The target is NACHT, LRR and PYD domains-containing protein 3-like isoform X1 from Hemitrygon akajei, possibly just one domain of it.

Target sequence: MSVWTVSLCLTVSPSPIYRIDRNGLTDSCAGNLASALSTNRSLTELYLRRNNLGDSGVKLMSAPLREPECKIQRLWLGENSLTESCATDLGDALSKNDSLMMLELGRNELRDLGVKLVSASLSSPDCKLKQLWLRDVGLTDSCIEDLVSALMTNPSLNDLDLGSNSLTDRSVPDLQRLILEHPSLQQFGLRNNPFSSDRENQLKSLQEERPGLRVDL

Starting nanobody, numbered sequentially along the chain: QVQLQESGGGLVQPGGSLRLSCAASGRILSKYPSSWFRQAPGKEREFVAVALRKKNLRFYADSVQGRFTVSRDDAKNTVYLQMNSLKPEDTAVYYCAIVHFRYNQPLNRYWGQGTQVTVSS

A model of the two together, with the target as the first chain:
């Protein structure tokens, strides 16, 4: 699909939902896409999974997210060849945006530094994010304390997915803190991390102390 | 307002034992999980043990597993930490904590003032 076709369709679309997953999009179209997002005030959900936007593309798309007229509520950026290099710009946009409620970044290589930079934005009082999905982003135990600390200062988040990462039993005390103490968490995805059976049973058992919280293992 | 008071700390030789107590105001132990944390000089406060309310399950940090036992007496509104086979690395101020969950409200963890445990080297 050409950059001109995608940009035009998005600019004039009356639909609140626009799905352009698997369209071969690259950073070369990101400027036009960002302009279309700034123009289309009807759009609330944008699906961009499995493209090739890269860090450069996401940096350019961060600009419309900062705009006070932004109405995007749900943004899907999984599998876009992202690394920690985009995390500062994306985090800044998250901290200043008051419309975004859900962000999916799975199957990228954010790694510990990228997740630390994104999670730091969650401490901002302007951030309204409720759902953050970080499956398969290269997360290890080394950032879990910083992530949990940032999340504990954010009373809005109710859905967090950290599945398919490299979290081990070393992370369990910090994960336990989230399960028992976070004021609003309702969904916590931890599937496919290398926990021992005993620590998986521990994490699962903790959800019984929190009405309405499900821990997916 | 929840009030927590730890007691039972002191100086002990390596291999010795101590029993810490945490008395709580109000009848809150039957409603909420209770935890023990510790903070060694120059270190961050770290998790030690938790006693869940449901199913009476208890979990421990790896560093104390098999040596420490947490228990609860709901009638006395008290939680205990039995510490056996103490090591110099266990030297810290020990805190009890009760998490008072309130949906859509700020964090409601209540802390005691702490009790010092010193294991001589």
């Amino acid at each position: 699909m050409s950059v001109w076709t995608v940009s035009l369709c998005l600019t004039v679309s009356p639909s609140p939902i626009y799905r352009i997953d698997r369209n071969g999009l690259t950073d070369s179209c990101a400027g036009n896409l960002a302009s279309a997002l700034s123009t289309n005030r009807s759009l609330t959900e944008l699906y961009l999974r499995r493209n090739n936007l890269g860090d450069s593309g996401v940096k350019l798309m961060s600009a419309p997210l900062r705009e006070p007229e932004c109405k995007i509520q749900r943004l899907w950026l999984g599998e876009n060849s992202l690394t920690e290099s985009c995390a500062t710009d994306l985090g800044d946009a998250l901290s200043k945006n008051d419309s975004l409620m859900m962000l999916e970044l799975g199957r990228n290589e954010l790694r510990d530094l990228g997740v630390k930079l994104v999670s730091a934005s969650l401490s901002s009082p302007d951030c309204k994010l409720k759902q953050l999905w970080l499956r398969d982003v290269g997360l290890t135990d080394s950032c879990i304390e910083d992530l949990v600390s940032a999340l504990m200062t954010n009373p809005s988040l109710n859905d967090l997915d950290l599945g398919s990462n490299s979290l081990t039993d070393r992370s369990v005390p910090d994960l336990q803190r989230l399960i028992l103490e976070h004021p609003s968490l309702q969904q916590f995805g931890l599937r496919n991390n290398p926990f021992s059976s005993d620590r998986e049973n521990q994490l699962k058992s903790l959800q019984e102390e929190r009405p309405g919280l499900r821990v997916d293992l | 307002q929840v009030q927590l008071q730890e007691s039972g700390g002191g100086l002990v030789q390596p291999g010795g034992s101590l029993r810490l107590s945490c008395a709580a105001s109000g009848r809150i132990l039957s409603k909420y999980p209770s935890s023990w944390f510790r903070q060694a000089p120059g270190k961050e406060r770290e998790f030690v043990a938790v006693a869940l309310r449901k199913k009476n399950l208890r979990f421990y940090a790896d560093s104390v597993q098999g040596r420490f036992t947490v228990s609860r007496d709901d009638a006395k509104n008290t939680v205990y930490l039995q510490m056996n086979s103490l090591k110099p690395e266990d030297t810290a101020v020990y805190y009890c904590a009760i998490v008072h969950f309130r949906y859509n409200q700020p964090l409601n963890r209540y802390w005691g003032q702490g009790t010092q445990v010193t294991v001589s080297s």

Every structure and every effect on binding described here comes from computation, and none has been measured.

The first mutant carries V99Y, in CDR3, and it would seem that this substitution lowers predicted affinity for the target. In the starting design, which is our template, V99 packs against the target's helical residue E181. With tyrosine there, the complex cannot be modelled reliably, so we have no new contacts to read. One plausible inference is that a space suited to valine has too little room for a phenol ring. V99 stays.

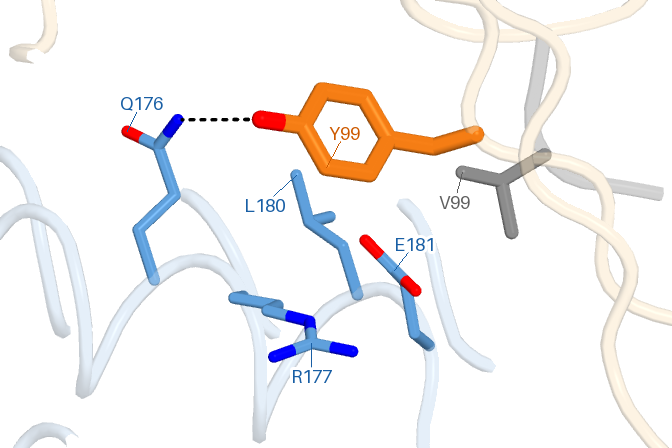
V99Y beside target residues Q176, R177, L180 and E181, with the old side chain in gray, the new one in orange and the target in blue. In every panel, a dashed line is a polar contact in that particular model; a bond that most other predictions lack is treated as absent in the text.

Mutant V50L, in CDR2, is predicted to be affinity-lowering. V50 only grazes the target's Q176 and L180, and leucine would add a carbon and some reach. No dependable binding geometry emerges for the mutant, however, so the contacts cannot tell us why it falls behind on this template. We keep valine.

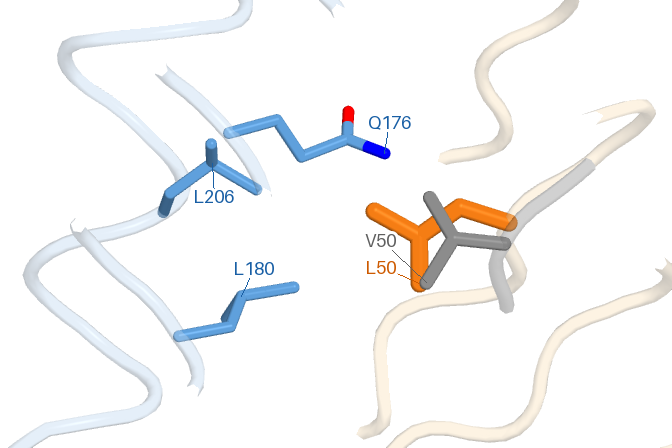
V50L with target residues Q176, L180 and L206.

Next, P33T in CDR1 comes together with F101Y in CDR3. Of the two, template and double mutant, the better predicted binder is the mutant. P33 merely rests against the target's E209, whereas T33 forms a hydrogen bond with it. F101 packs against the target's P183 and R210. Y101 keeps R210, exchanges P183 for L180 and E209, and makes a hydrogen bond to the backbone of L180.

The whole nanobody also shifts. Its Y103 picks up the target's G212, its F47 loses the target's P173, and its K54 stops packing against the target's E208 and E209. Each substitution brings a hydroxyl that finds a partner, which may explain the gain, but we cannot divide the credit between them. The double mutant becomes the template.

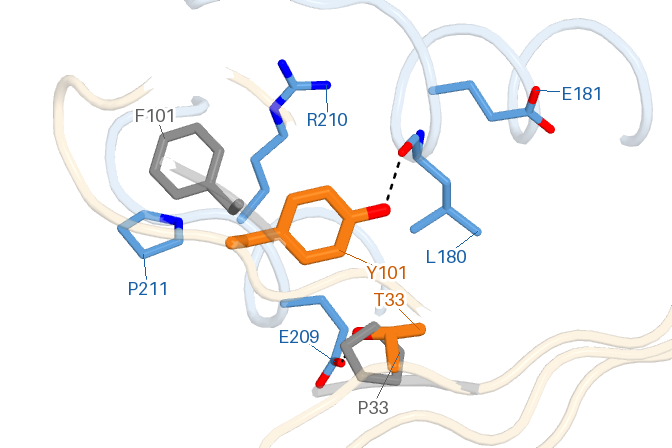
P33T and F101Y near target residues L180, E181, E209, R210 and P211, with the old binder laid onto the new pose.

The T33N mutant is compared with this new template, and its binding is predicted to be far worse. The template's T33 hydrogen-bonds to the target's E209, while the mutant yields no trustworthy placement. Asparagine can donate hydrogen bonds too, so polarity alone appears insufficient. Proline and threonine are both compact near the backbone, and the farther-reaching amide may fit poorly. T33 is retained.

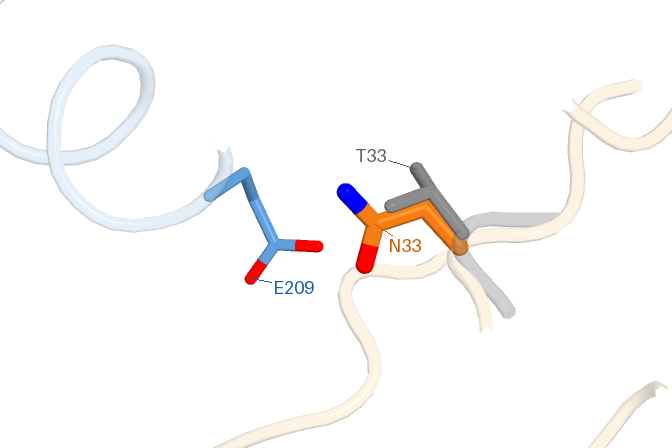
T33N and target residue E209, with the mutant laid onto the template's pose.

It would seem that R109K, in CDR3, raises predicted affinity. In the current template, R109 lies against the target's E181 without the salt bridge it had in the starting design. K109 both packs against E181 and forms that bridge. Elsewhere, the binder's F47 regains the target's P173 and the backbone of its Y60 hydrogen-bonds to the target's R199, while its Y103 leaves the target's P211 and G212.

Since the charge is unchanged, the likely lesson is geometric: in this pose, the smaller amino group may reach the carboxylate more easily than a broad guanidinium does. K109 joins the template.

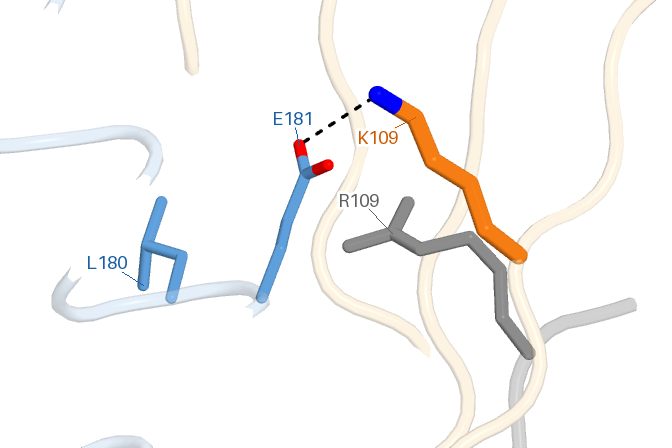
R109K with target residues L180 and E181.

Mutant Y101I comes out of the prediction as affinity-lowering. Isoleucine still packs against the target's L180 and R210, but it gives up tyrosine's contact with E209 and the hydrogen bond to the L180 backbone. This suggests that hydrophobic contact is only part of the job at position 101, and that a long ring bearing a hydrogen-bond donor does more. Y101 remains.

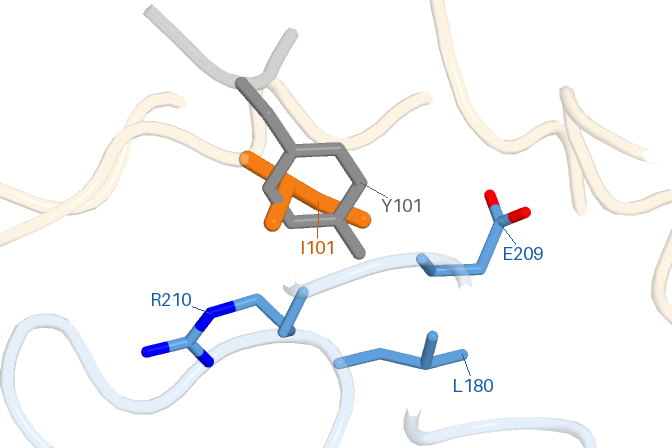
Y101I with target residues L180, E209 and R210.

Between the template and the CDR2 mutant L52R, the better predicted binder is the template, by a wide margin. L52 packs against the target's L206 and E209, and with arginine the prediction settles on no credible complex. A nearby glutamate might seem to invite a positive charge, but L206 offers a nonpolar surface. Covering it with a long, charged side chain probably costs more than any ion pair could repay. Leucine is kept.

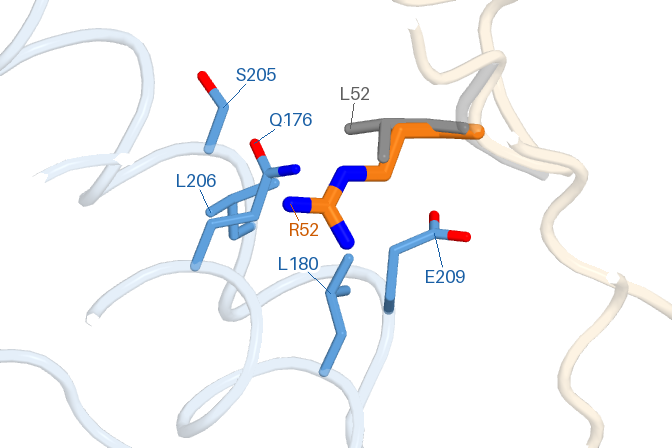
L52R among target residues Q176, L180, S205, L206 and E209, with the mutant laid onto the template's pose.

When F59S, also in CDR2, is set against the template, its binding is predicted to be much worse. F59 lies across Q202, S205 and L206, neighbours on one face of a target helix. The serine mutant cannot be positioned with any assurance. Removing the ring presumably strips away a broad packing surface that a small hydroxyl cannot replace. The template is unchanged.

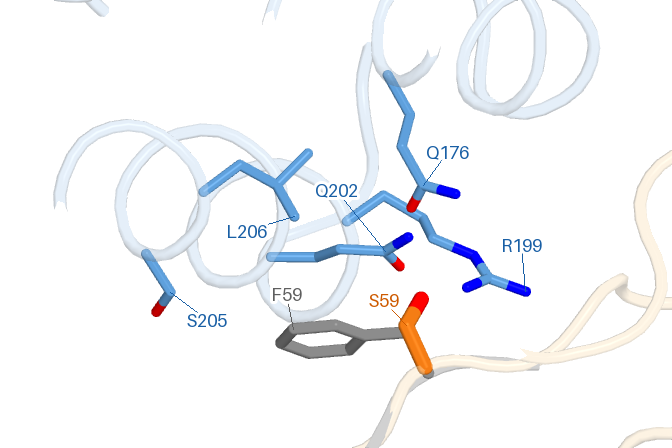
F59S near target residues R199, Q202, S205 and L206, with the mutant laid onto the template's pose.

It would seem that V50L combined with Y101W leaves predicted affinity about where it was. L50 now packs properly against the target's Q176 and L180, which valine only brushes. W101 loses tyrosine's contacts with the target's L180 and E209 but keeps R210, adds E181, P183 and P211, and hydrogen-bonds to the backbone of H182. The pose moves, and the binder's F59 loses the target's L206.

Gains and losses may cancel, though we cannot separate the two substitutions. Note that leucine at position 50, unfavorable alone in the starting design, is accommodated in this setting. With no net advantage, neither substitution is carried forward.

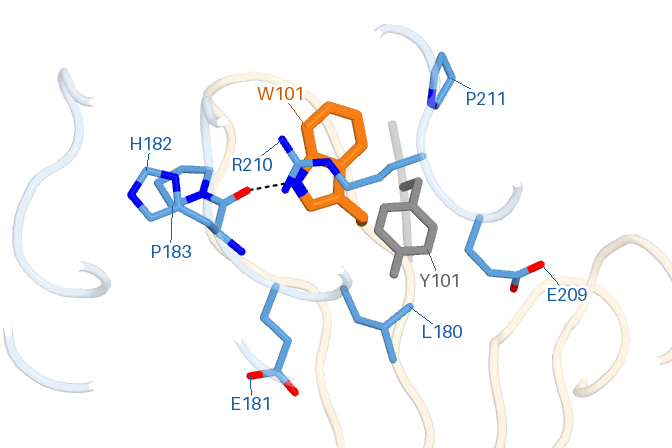
Y101W with target residues L180, E181, H182, P183, R210 and P211.

Mutant K54D, in CDR2, is predicted to be strongly affinity-lowering. The template's K54 hydrogen-bonds to the target's E209 through its backbone, and the mutant has no reliable model from which to read contacts. Aspartate could in principle make the same backbone bond, so suspicion falls on the side chain. Reversing the charge next to the target's E208 and E209 probably introduces repulsion. K54 stays.

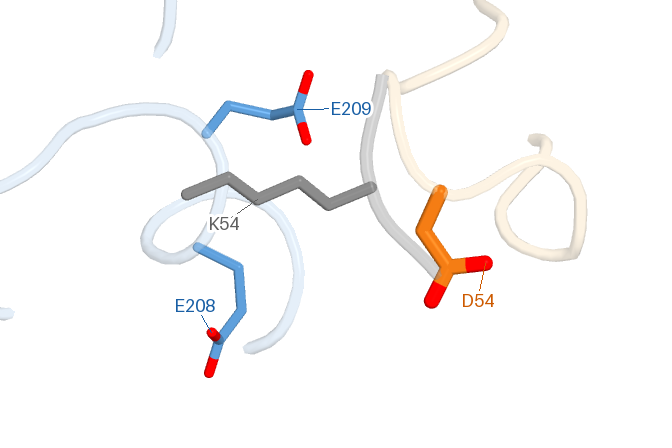
K54D with target residues E208 and E209, the mutant laid onto the template's pose.

Of the template and the F59L mutant, the template is expected to bind far better. The packing of F59 against the target's Q202, S205 and L206 gives way to a complex too uncertain to interpret. Leucine is hydrophobic, yet it fares badly just as serine does. We can infer that this site needs the size or flatness of a ring, and phenylalanine is retained.

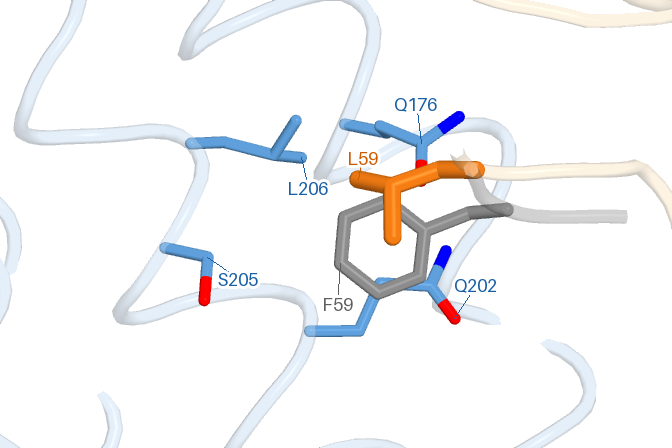
F59L with target residues Q176, Q202, S205 and L206.

The F59Y mutant is weighed against the template, and its predicted binding is roughly equivalent. Tyrosine preserves the packing against the target's Q202 and S205, adds a hydrogen bond to S205, and loses L206. The new bond may simply offset the lost nonpolar contact. Taken together, the substitutions at position 59 point to the aromatic ring as the feature that matters. The template keeps F59.

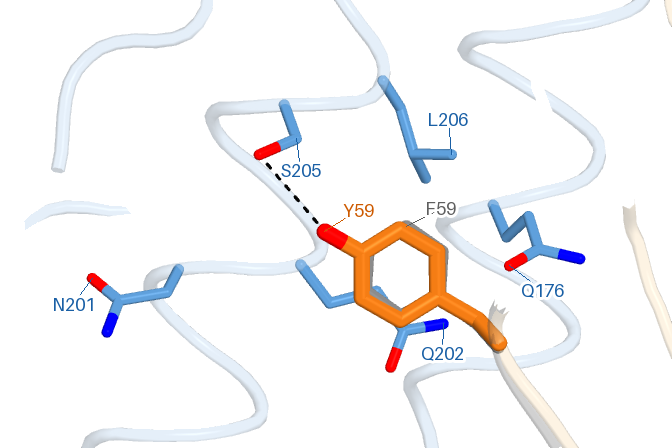
F59Y with target residues N201, Q202, S205 and L206.

It would seem that L57R, in CDR2, leaves predicted affinity higher. L57 makes only glancing contact with the target's S205. R57 packs against that serine and reaches the target's E208 to form a salt bridge. Nearby, the binder's L52 gains the target's L180 and its K54 packs against E209 again, while its F59 loses S205.

Compare this with L52R, the same chemical exchange at a well-packed position. Here leucine has little contact to lose, and arginine can apparently put both its length and its charge to use. R57 enters the template.

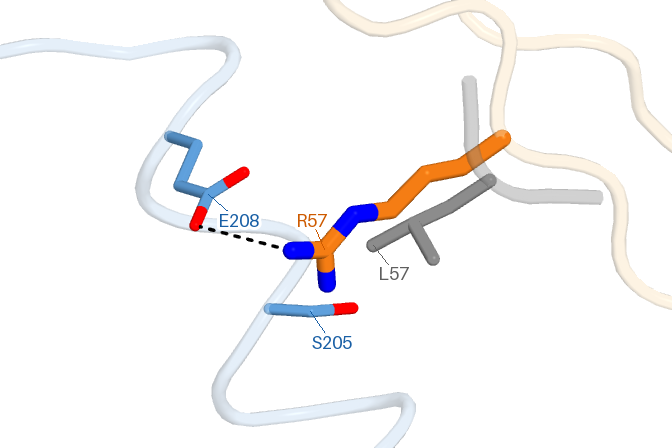
L57R with target residues S205 and E208.

Mutant Q105N, in CDR3, is predicted to be sharply affinity-lowering. In the template, Q105 hydrogen-bonds to R210, in a target loop, whereas the mutant gives no convincing bound arrangement. Asparagine has the same amide on a chain one methylene shorter. It may fall short of R210 or alter the shape of CDR3, and we cannot tell which. Glutamine stays.

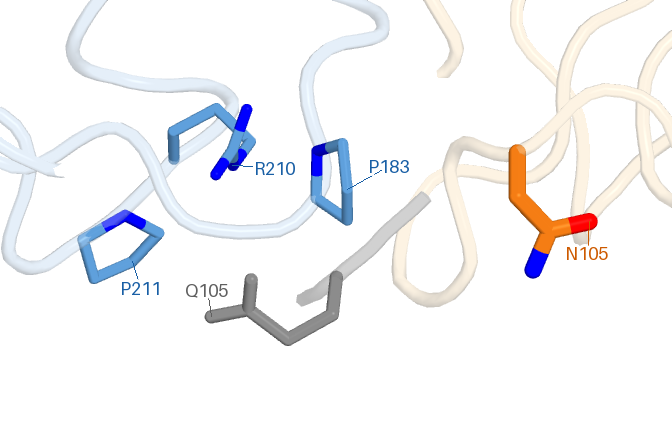
Q105N near target residues P183, R210 and P211, with the mutant laid onto the template's pose.

Now L52H in CDR2 is paired with P106Q in CDR3. Of the template and this mutant, the better predicted binder is the template, by far. L52 packs against the target's L180, L206 and E209, and P106 against its E181 and R210. The mutant's placement is too doubtful to show what replaces these contacts. Histidine brings polarity to a largely nonpolar patch, and glutamine removes proline's restraint on the loop. Either or both could be responsible, and neither is kept.

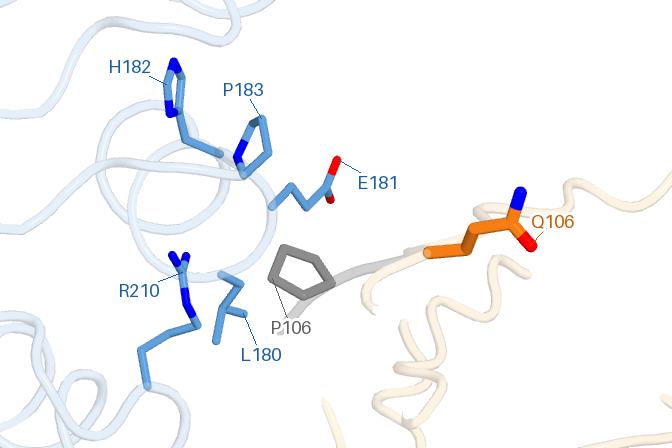
P106Q near target residues L180, E181, P183 and R210, with the mutant laid onto the template's pose.

The CDR2 mutant K55F is compared with the template, and its binding is predicted to be far worse. K55 packs against the target's E208 and forms a salt bridge with it, while F55 hardly reaches that residue. The binder's Y101 gains packing on the target's L180 and E209, and its L107 on E181. Meanwhile, its F47, L52 and K54 lose packing on the target's P173, L180 and E209, respectively. The lost ion pair is the simplest explanation, since a phenyl ring offers a carboxylate little. K55 is retained.

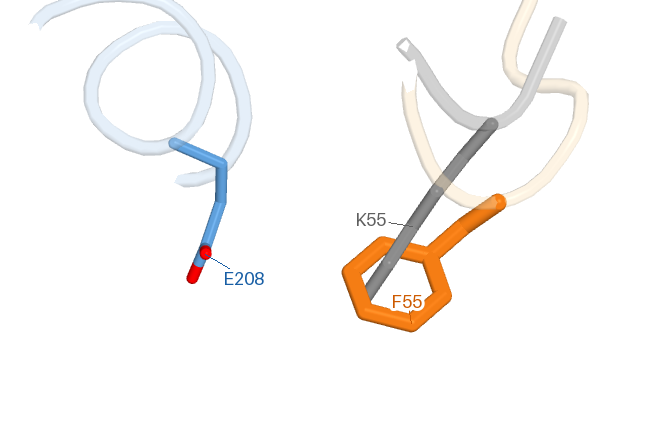
K55F with target residue E208.

The best design overall carries P33T, L57R, F101Y and R109K. It is predicted to bind far better than the starting nanobody, although confidence in its modelled interface is only moderate.

Final sequence: QVQLQESGGGLVQPGGSLRLSCAASGRILSKYTSSWFRQAPGKEREFVAVALRKKNRRFYADSVQGRFTVSRDDAKNTVYLQMNSLKPEDTAVYYCAIVHYRYNQPLNKYWGQGTQVTVSS

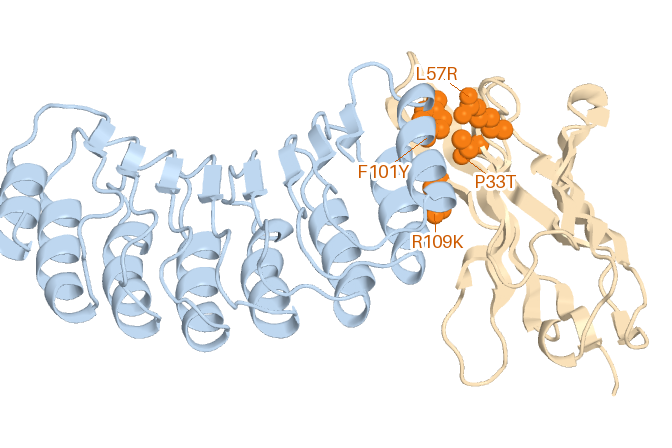
The whole final complex, with the target in pale blue, the binder in pale orange and the side chains that differ from the start as orange spheres.

For this target, the predictions favor positive charge placed where it can reach the helical glutamates. The binder's K55 and R57 pair with the target's E208, its R53 with E209 and its K109 with E181, while K54 adds backbone hydrogen bonds at E208 and E209. Charge has to be matched locally. The binder's framework D62 pairs with the target's R199, but its E44 and K109 remain close to like charges, the target's E145 and R177.

Alongside these ion pairs, the predictions favor well-fitted packing: leucine at binder position 52 against the target's L180 and L206, an aromatic ring at 59 against Q202 and L206, and the framework F47 against P173 and Q176. In CDR3 they favor a small valine at 99, a ring with a hydrogen-bond donor at 101, and glutamine at 105 to reach the target's R210. P106 is best left in place, though it is never changed alone. Threonine is preferred to asparagine at 33, even though its hydrogen bond to the target's E209 is not seen in the final model.

The predictions argue against a negative charge at 54, an uncharged ring at 55, arginine at 52, a bulky ring at 99, a shorter amide at 105, and loss of the ring at 59 or 101.